# Editing a minibinder against a Bacteroidales acyltransferase

A tryptophan marks the site of interest on this target, an acyltransferase from Bacteroidales. It lies in a stretch of short strands and loops near the N-terminus. The binder has 83 residues, and each variant is compared with the parent sequence, the best design up to that point. All structures and effects here are computed predictions, unverified by measurement.

Target sequence: MDDGSNVTIESNTTINGAEFWITEGMNITIGEDCMFAKNIELRTGDNHAIFQGNKRLNKGGSISIGNHVWIGANAKIMKGVVIPSGSVIGNASLVTKPLEEGNAIYAGTPTKLIKSNIYWYRDKKYRLLDRL

Starting binder: MELIEVKKFKDEVEVPIEKEDVSSKDNRLEIDIKDSNGNLIRIPIIDFEGGILTLVIRREKTEDGKEVVTINLTRKKKKRRRR

This is the structural model for those sequences.
């Protein structure tokens, strides 16, 4: 267990249920206006080392989540992941690598890009509309 | 496993964690942090090596009036000297 690890959560973010596994002195940062559903897991490390010869393969890594990110239920966010602003992470998705494009939908185990150039709305009134 | 709930705080709350508070299962303690909006964050504490750790939860306002919440683990510091 390391002193100095931090979790930072910016304004208007809502989290309905998440576990933050913070190891290896890493940090979790979460931007503004994010929406986390339930049973979400964030892990900054694997707790155990893996070596190939003399080389450590699985160093820990901090997790960075931008602004206006929607994370679906049961998603898992692994060490070193970066989720750009405006992203949507589908239910039960596994994010193992930094994502590059914001305002996009990602899903799967592991995640892949599903749709680009999207915008999601927190206000449930928008579910009644087919068009803006 | 014992859950410690922090229901409400103004600027800062400190939650001391001692070895005796740790669950017998894998030396794991789970801390629930629940705010006034119903947000729930669970932070498992593992690999407790002894001593006294303090979970520090701060609420700060930025220059533009937005709220930021920070959560960290630190060793208990000396108290300020008293006369």

## K66Q and N72K

Lys66 and Asn72 lie in the binder's strand 6. Their contacts are unknown, since the starting design has no reliable placement on the target. Predicted affinity after these edits turns out lower. The variant is also unplaced, so no contact explains the drop.

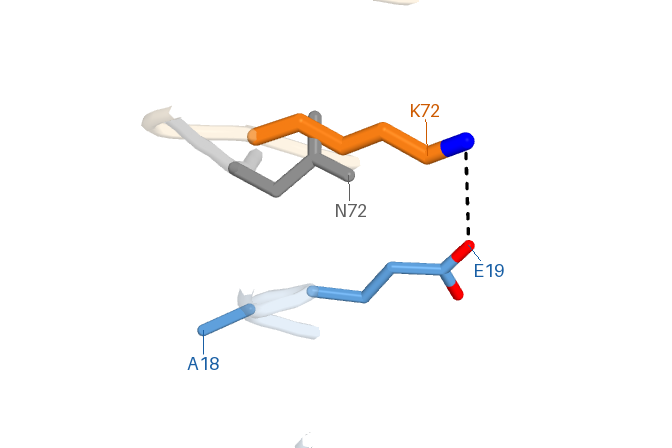
N72K near the target's Ala18 and Glu19, with the old binder overlaid on the new pose, the old side chain gray, the new one orange and target residues blue. Dashes in these pictures mark polar contacts in a single prediction; a bond that most other predictions lack is treated as absent in the text.

## L53E and R75Q

Binder Leu53 is in strand 5 and Arg75 in strand 6, neither with a known partner. We'd expect this variant to bind more weakly than the parent sequence. Its position remains uncertain. A charge replacing a hydrophobic strand residue might disturb the fold, but the edits cannot be separated.

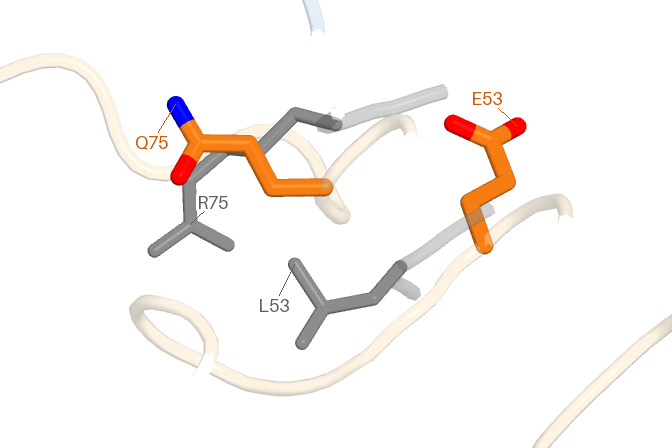
R75Q and L53E, with the old binder overlaid on the new pose and no target residue close enough to draw.

## N39H

Asn39, in binder strand 4, has no established contact. The predicted change in binding is about nil. Exchanging its amide for an imidazole ring still leaves the binder without a settled position.

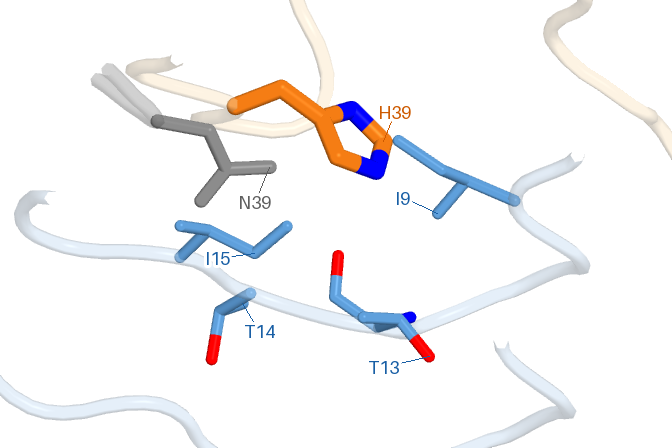
N39H with the target's Ile9, Thr13, Thr14 and Ile15.

## K66Y and V68Y

Binder Lys66 and Val68, both in strand 6, likewise have no defined partners. With two tyrosines there, the computed verdict is that binding worsens. The added aromatic surface yields no dependable docking, and the cause is unclear.

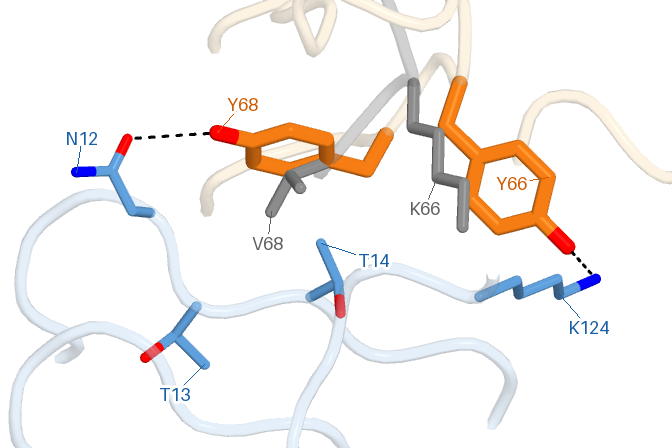
V68Y and K66Y near the target's Asn12, Thr13, Thr14 and Lys124, with the old binder overlaid on the new pose.

## N72P

Here binder Asn72, still without known contacts, changes alone. Predicted binding moves downward, and the placement stays unresolved. Proline often disrupts strands, but the earlier variant with lysine here also fell, so losing the asparagine may itself matter.

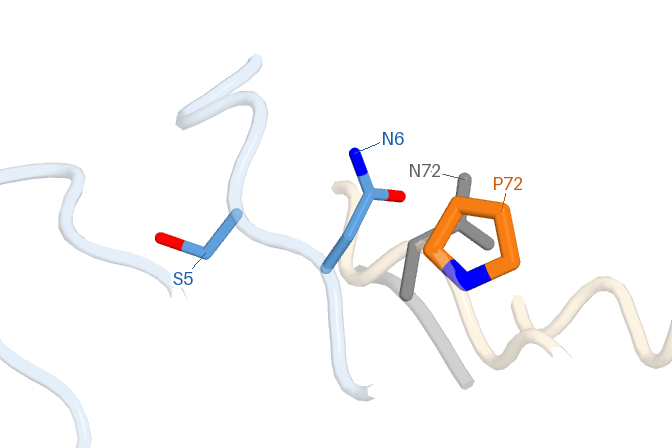
N72P with the target's Ser5 and Asn6.

## L40K and V69L

Binder Leu40 sits in strand 4 and Val69 in strand 6, with no contacts to assign to either. The model suggests that these edits leave affinity far higher than before, and both are carried forward.

The binder now has a defined position. Lys40 makes backbone hydrogen bonds with the target's Ile15 and Ala18 and rests against Asn16. Leu69 pairs backbones with the target's Ile9 and packs against it. Two binder strands thus pair with the target's backbone. Lysine may suit polar Asn16, and leucine may reach Ile9 better than valine, but neither edit is tested alone.

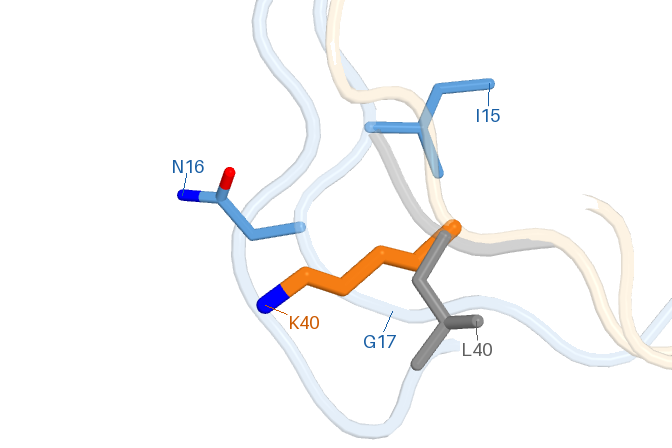
L40K with the target's Ile15, Asn16 and Gly17.

## I43L and I71L

Binder Ile43, in strand 4, only grazes the target's Phe20. Ile71, in strand 6, pairs backbones with the target's Val7 and packs against it. Affinity following the two edits is predicted to be lower.

Leu71 keeps both interactions, Leu43 packs against Phe20, and binder Arg28 reaches the target's Trp21, among other gains. The contacts therefore do not explain the decline. Possibly the β-branched isoleucines hold a strand shape better than leucines.

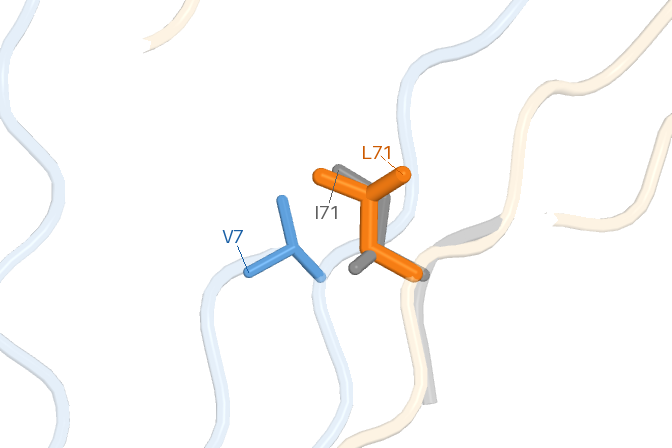
I71L with the target's Val7.

## P16V

Pro16, in binder strand 2, makes no lasting contact with the target. We'd expect the valine variant to bind more strongly than the parent sequence, so P16V is kept.

Val16 also stays off the interface. Elsewhere, binder Arg42 and Arg75 gain salt bridges to the target's Glu19 and Asp3, and Lys77 gains a backbone hydrogen bond to its Asp2, while Lys40 leaves Asn16. Valine favors strands and restores a backbone NH, so it plausibly helps by steadying the binder's sheet.

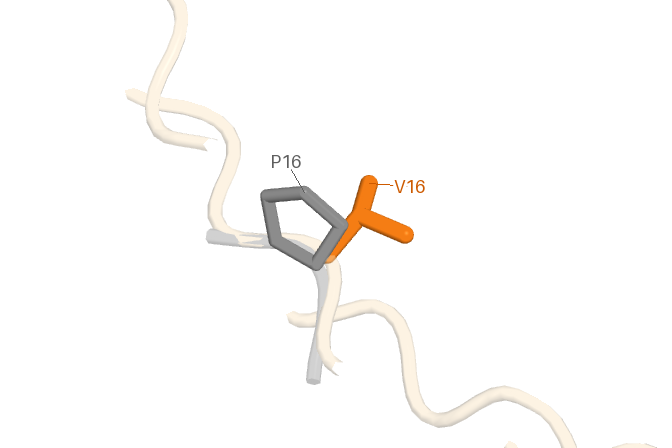
P16V, with no target residue close enough to draw.

## L73N and R75N

In binder strand 6, Leu73 pairs backbones with the target's Ser5. Arg75 makes a backbone pairing and a salt bridge with the target's Asp3, and hydrogen-bonds to the backbone of its Ile22. The computed change in binding is a large decrease.

Asn73 keeps the Ser5 pairing and adds contacts with the target's first three residues, but Asn75 merely rests against Asp3. Binder Asn72, Lys76 and Lys77 lose contacts too. A short, neutral side chain cannot match arginine's reach or charge, which probably contributes, although L73N may share the responsibility.

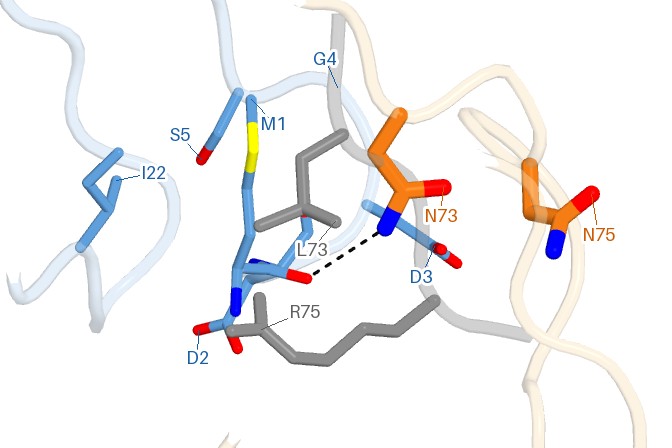
L73N and R75N with the target's Met1 through Ser5 and Ile22.

## R42E

Arg42, in binder strand 4, pairs backbones with the target's Ala18 and Phe20, and both packs against and forms a salt bridge with its Glu19. Reversing the charge gives a predicted verdict of much worse binding.

Glu42 loses Glu19 and pairs with Ile15 and Ala18, suggesting that the strand has slipped along the target. Binder Ile46 and Arg75 also lose their contacts with the target's Thr23 and Ile22. Repulsion between the two glutamates is the likely cause.

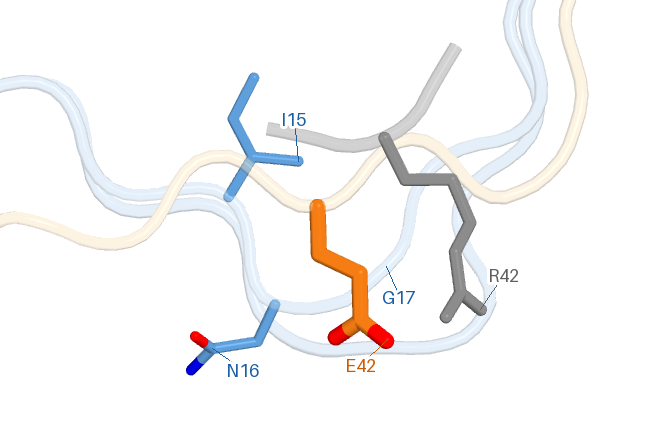
R42E near the target's Ile15, Asn16 and Gly17, with the old binder overlaid on the new pose.

## P44R

Pro44, in binder strand 4, lies against the target's Trp21. With arginine there, the predicted direction of binding is downward.

Arg44 still touches Trp21, and adds a salt bridge to the target's Glu19 and backbone bonds with its Phe20 and Ile22. Meanwhile, binder Asn72, Arg75 and Lys77 each lose a hydrogen bond. Proline may hold strand 4 in a shape that lets strand 6 sit well, which could outweigh the local gains.

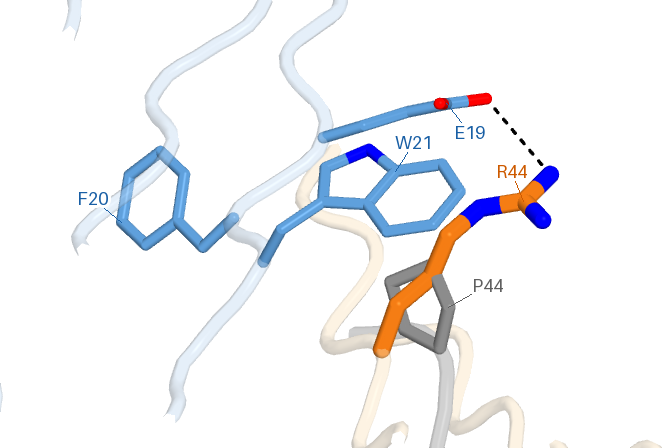
P44R with the target's Glu19, Phe20 and Trp21.

## K19R and S36E

Lys19 and Ser36 occupy binder loops and have no persistent target contacts. The model suggests that the pair leaves affinity higher than before, and both edits join the parent sequence.

Neither new residue engages the target steadily, though binder Lys40 returns to the target's Asn16. The benefit appears indirect, and the contacts do not show which edit provides it.

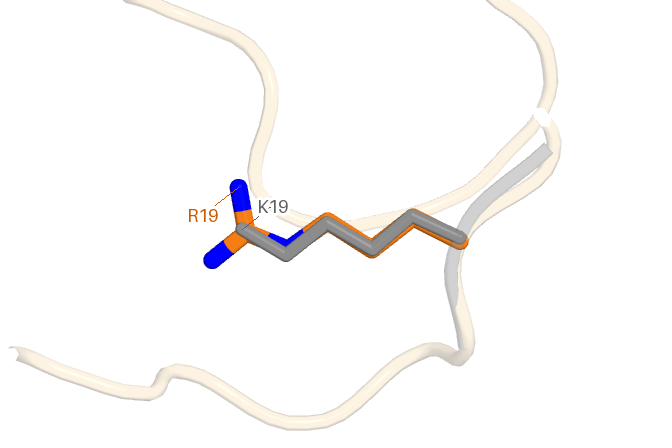
K19R, with no target residue close enough to draw.

## K7I and V68I

Binder Lys7, in strand 1, has no regular target contact, while Val68, in strand 6, brushes the target's Thr8, Ile9 and Glu10. Predicted affinity turns out essentially unchanged, so neither edit is kept.

Ile7 remains off the interface and Ile68 packs against Glu10. An extra hydrophobic carbon probably gains little beside an acidic residue.

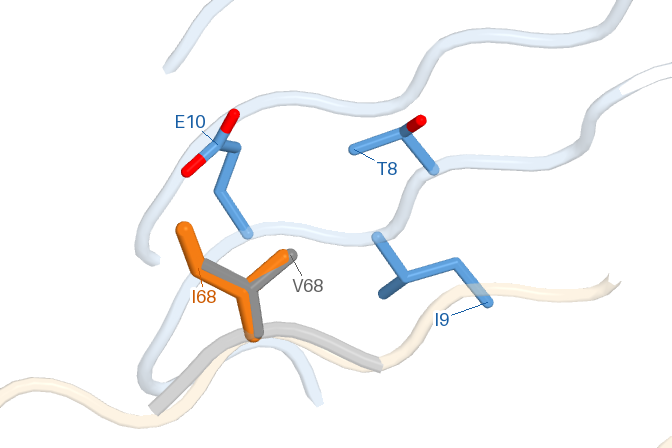
V68I with the target's Thr8, Ile9 and Glu10.

## G38E and K76R

Gly38, in binder strand 4, just reaches the target's Ile15, and Lys76, in strand 6, leans on the target's Asp2. We'd expect binding on par with the parent sequence, which stays in place.

Glu38 and Arg76 repeat those contacts. Binder Asn39 and Asp47 pick up the target's Thr14 and Thr23, while Lys40 loses Asn16. The tolerance may reflect how little position 38 touches and how similar arginine is to lysine.

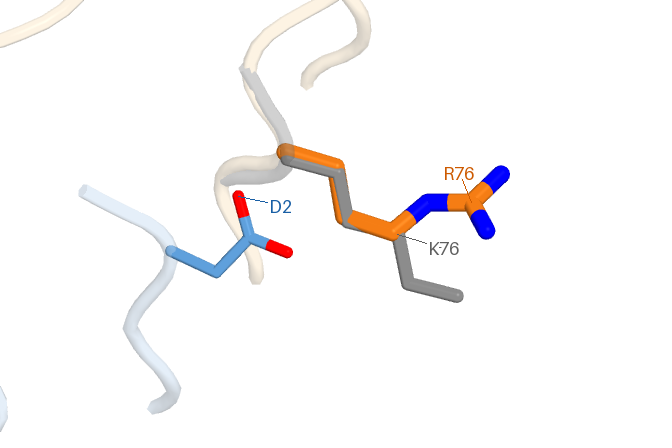
K76R with the target's Asp2.

## L69V and I71V

Binder Leu69 and Ile71 pair backbones with, and pack against, the target's Ile9 and Val7 respectively. Shortening both produces a large decrease in predicted binding.

The backbone bonds survive and Val71 still meets Val7, but Val69 no longer packs against Ile9. Valine also occupied position 69 in the unplaced starting design, which supports a need for leucine's reach. Both comparisons involve other edits, so this remains an inference.

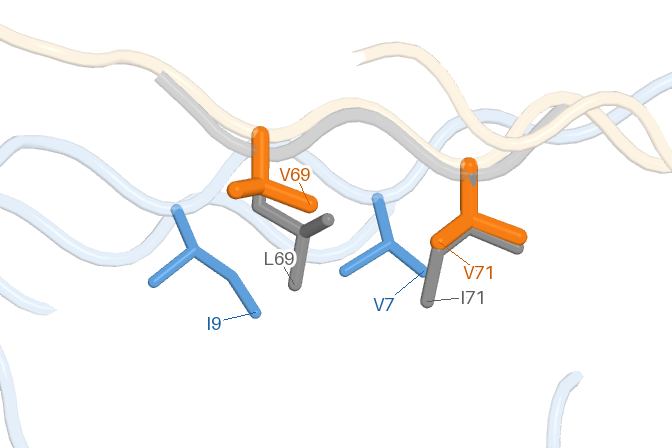
I71V and L69V with the target's Val7 and Ile9.

## K40I and P44A

Binder Lys40 pairs backbones with the target's Ile15 and Ala18 and touches its Asn16, while Pro44 rests on its Trp21. The modelled verdict on this pair is worsened binding.

Ile40 keeps those contacts and adds the target's Gly17. Ala44 keeps Trp21 and gains the same backbone bonds that Arg44 did, while binder Ile46 loses the target's Thr23. Proline's shape may again matter more than extra bonds, or a hydrophobic residue may suit position 40 poorly.

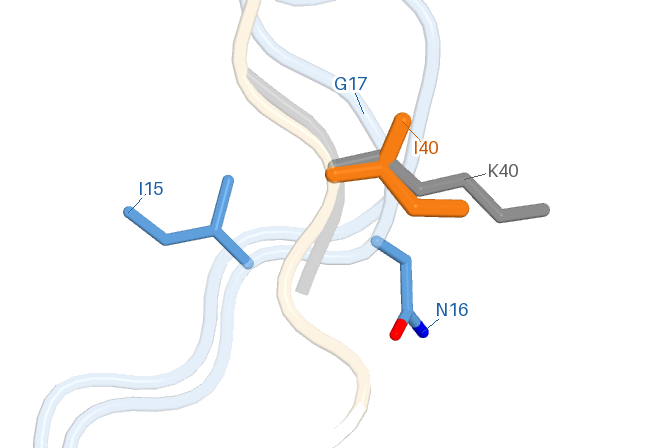
K40I with the target's Ile15, Asn16 and Gly17.

## The resulting design

The best design carries P16V, K19R, S36E, L40K and V69L. It is predicted to bind far better than the start, with a confidently modelled interface.

Final binder: MELIEVKKFKDEVEVVIEREDVSSKDNRLEIDIKDENGNKIRIPIIDFEGGILTLVIRREKTEDGKEVLTINLTRKKKKRRRR

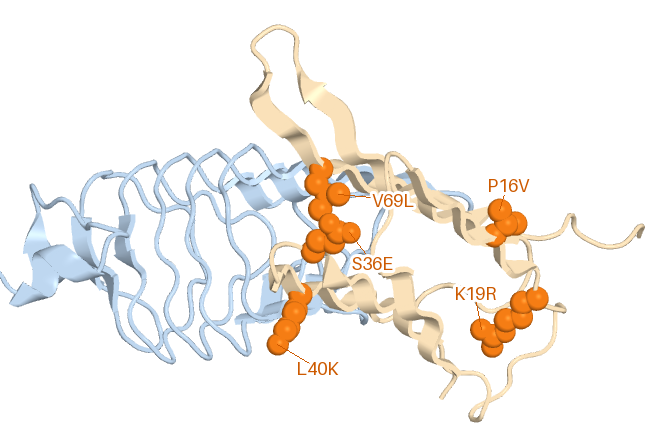
The whole final complex, with the target pale blue, the binder pale orange and side chains that differ from the start as orange spheres.

## What the target wants

The predictions favor two binder strands that pair with the target's backbone. Strand 4 uses Lys40 and Arg42 along the target's Ile15 to Phe20. Strand 6 uses Glu67, Leu69, Ile71, Leu73 and Arg75 opposite the target's Ser11, Ile9, Val7, Ser5 and Asp3.

The target's acidic residues call for long, positive side chains. The clearest case is binder Arg42 facing Glu19, with Arg75 facing Asp3 and Lys66 facing Glu32. Hydrophobic patches are covered by binder Leu69 on Ile9, Ile71 on Val7, Ile41 on Ile15 and Phe20, and Pro44 and Ile46 on Trp21. Away from the interface, valine is favored over proline at binder position 16.

The predictions argue against an acid at binder position 42, asparagines at 73 and 75 together, shortening 69 and 71 together, leucines at both 43 and 71, and replacing Pro44. Added contacts alone are a poor guide, since several variants gain them and are still predicted to bind more weakly.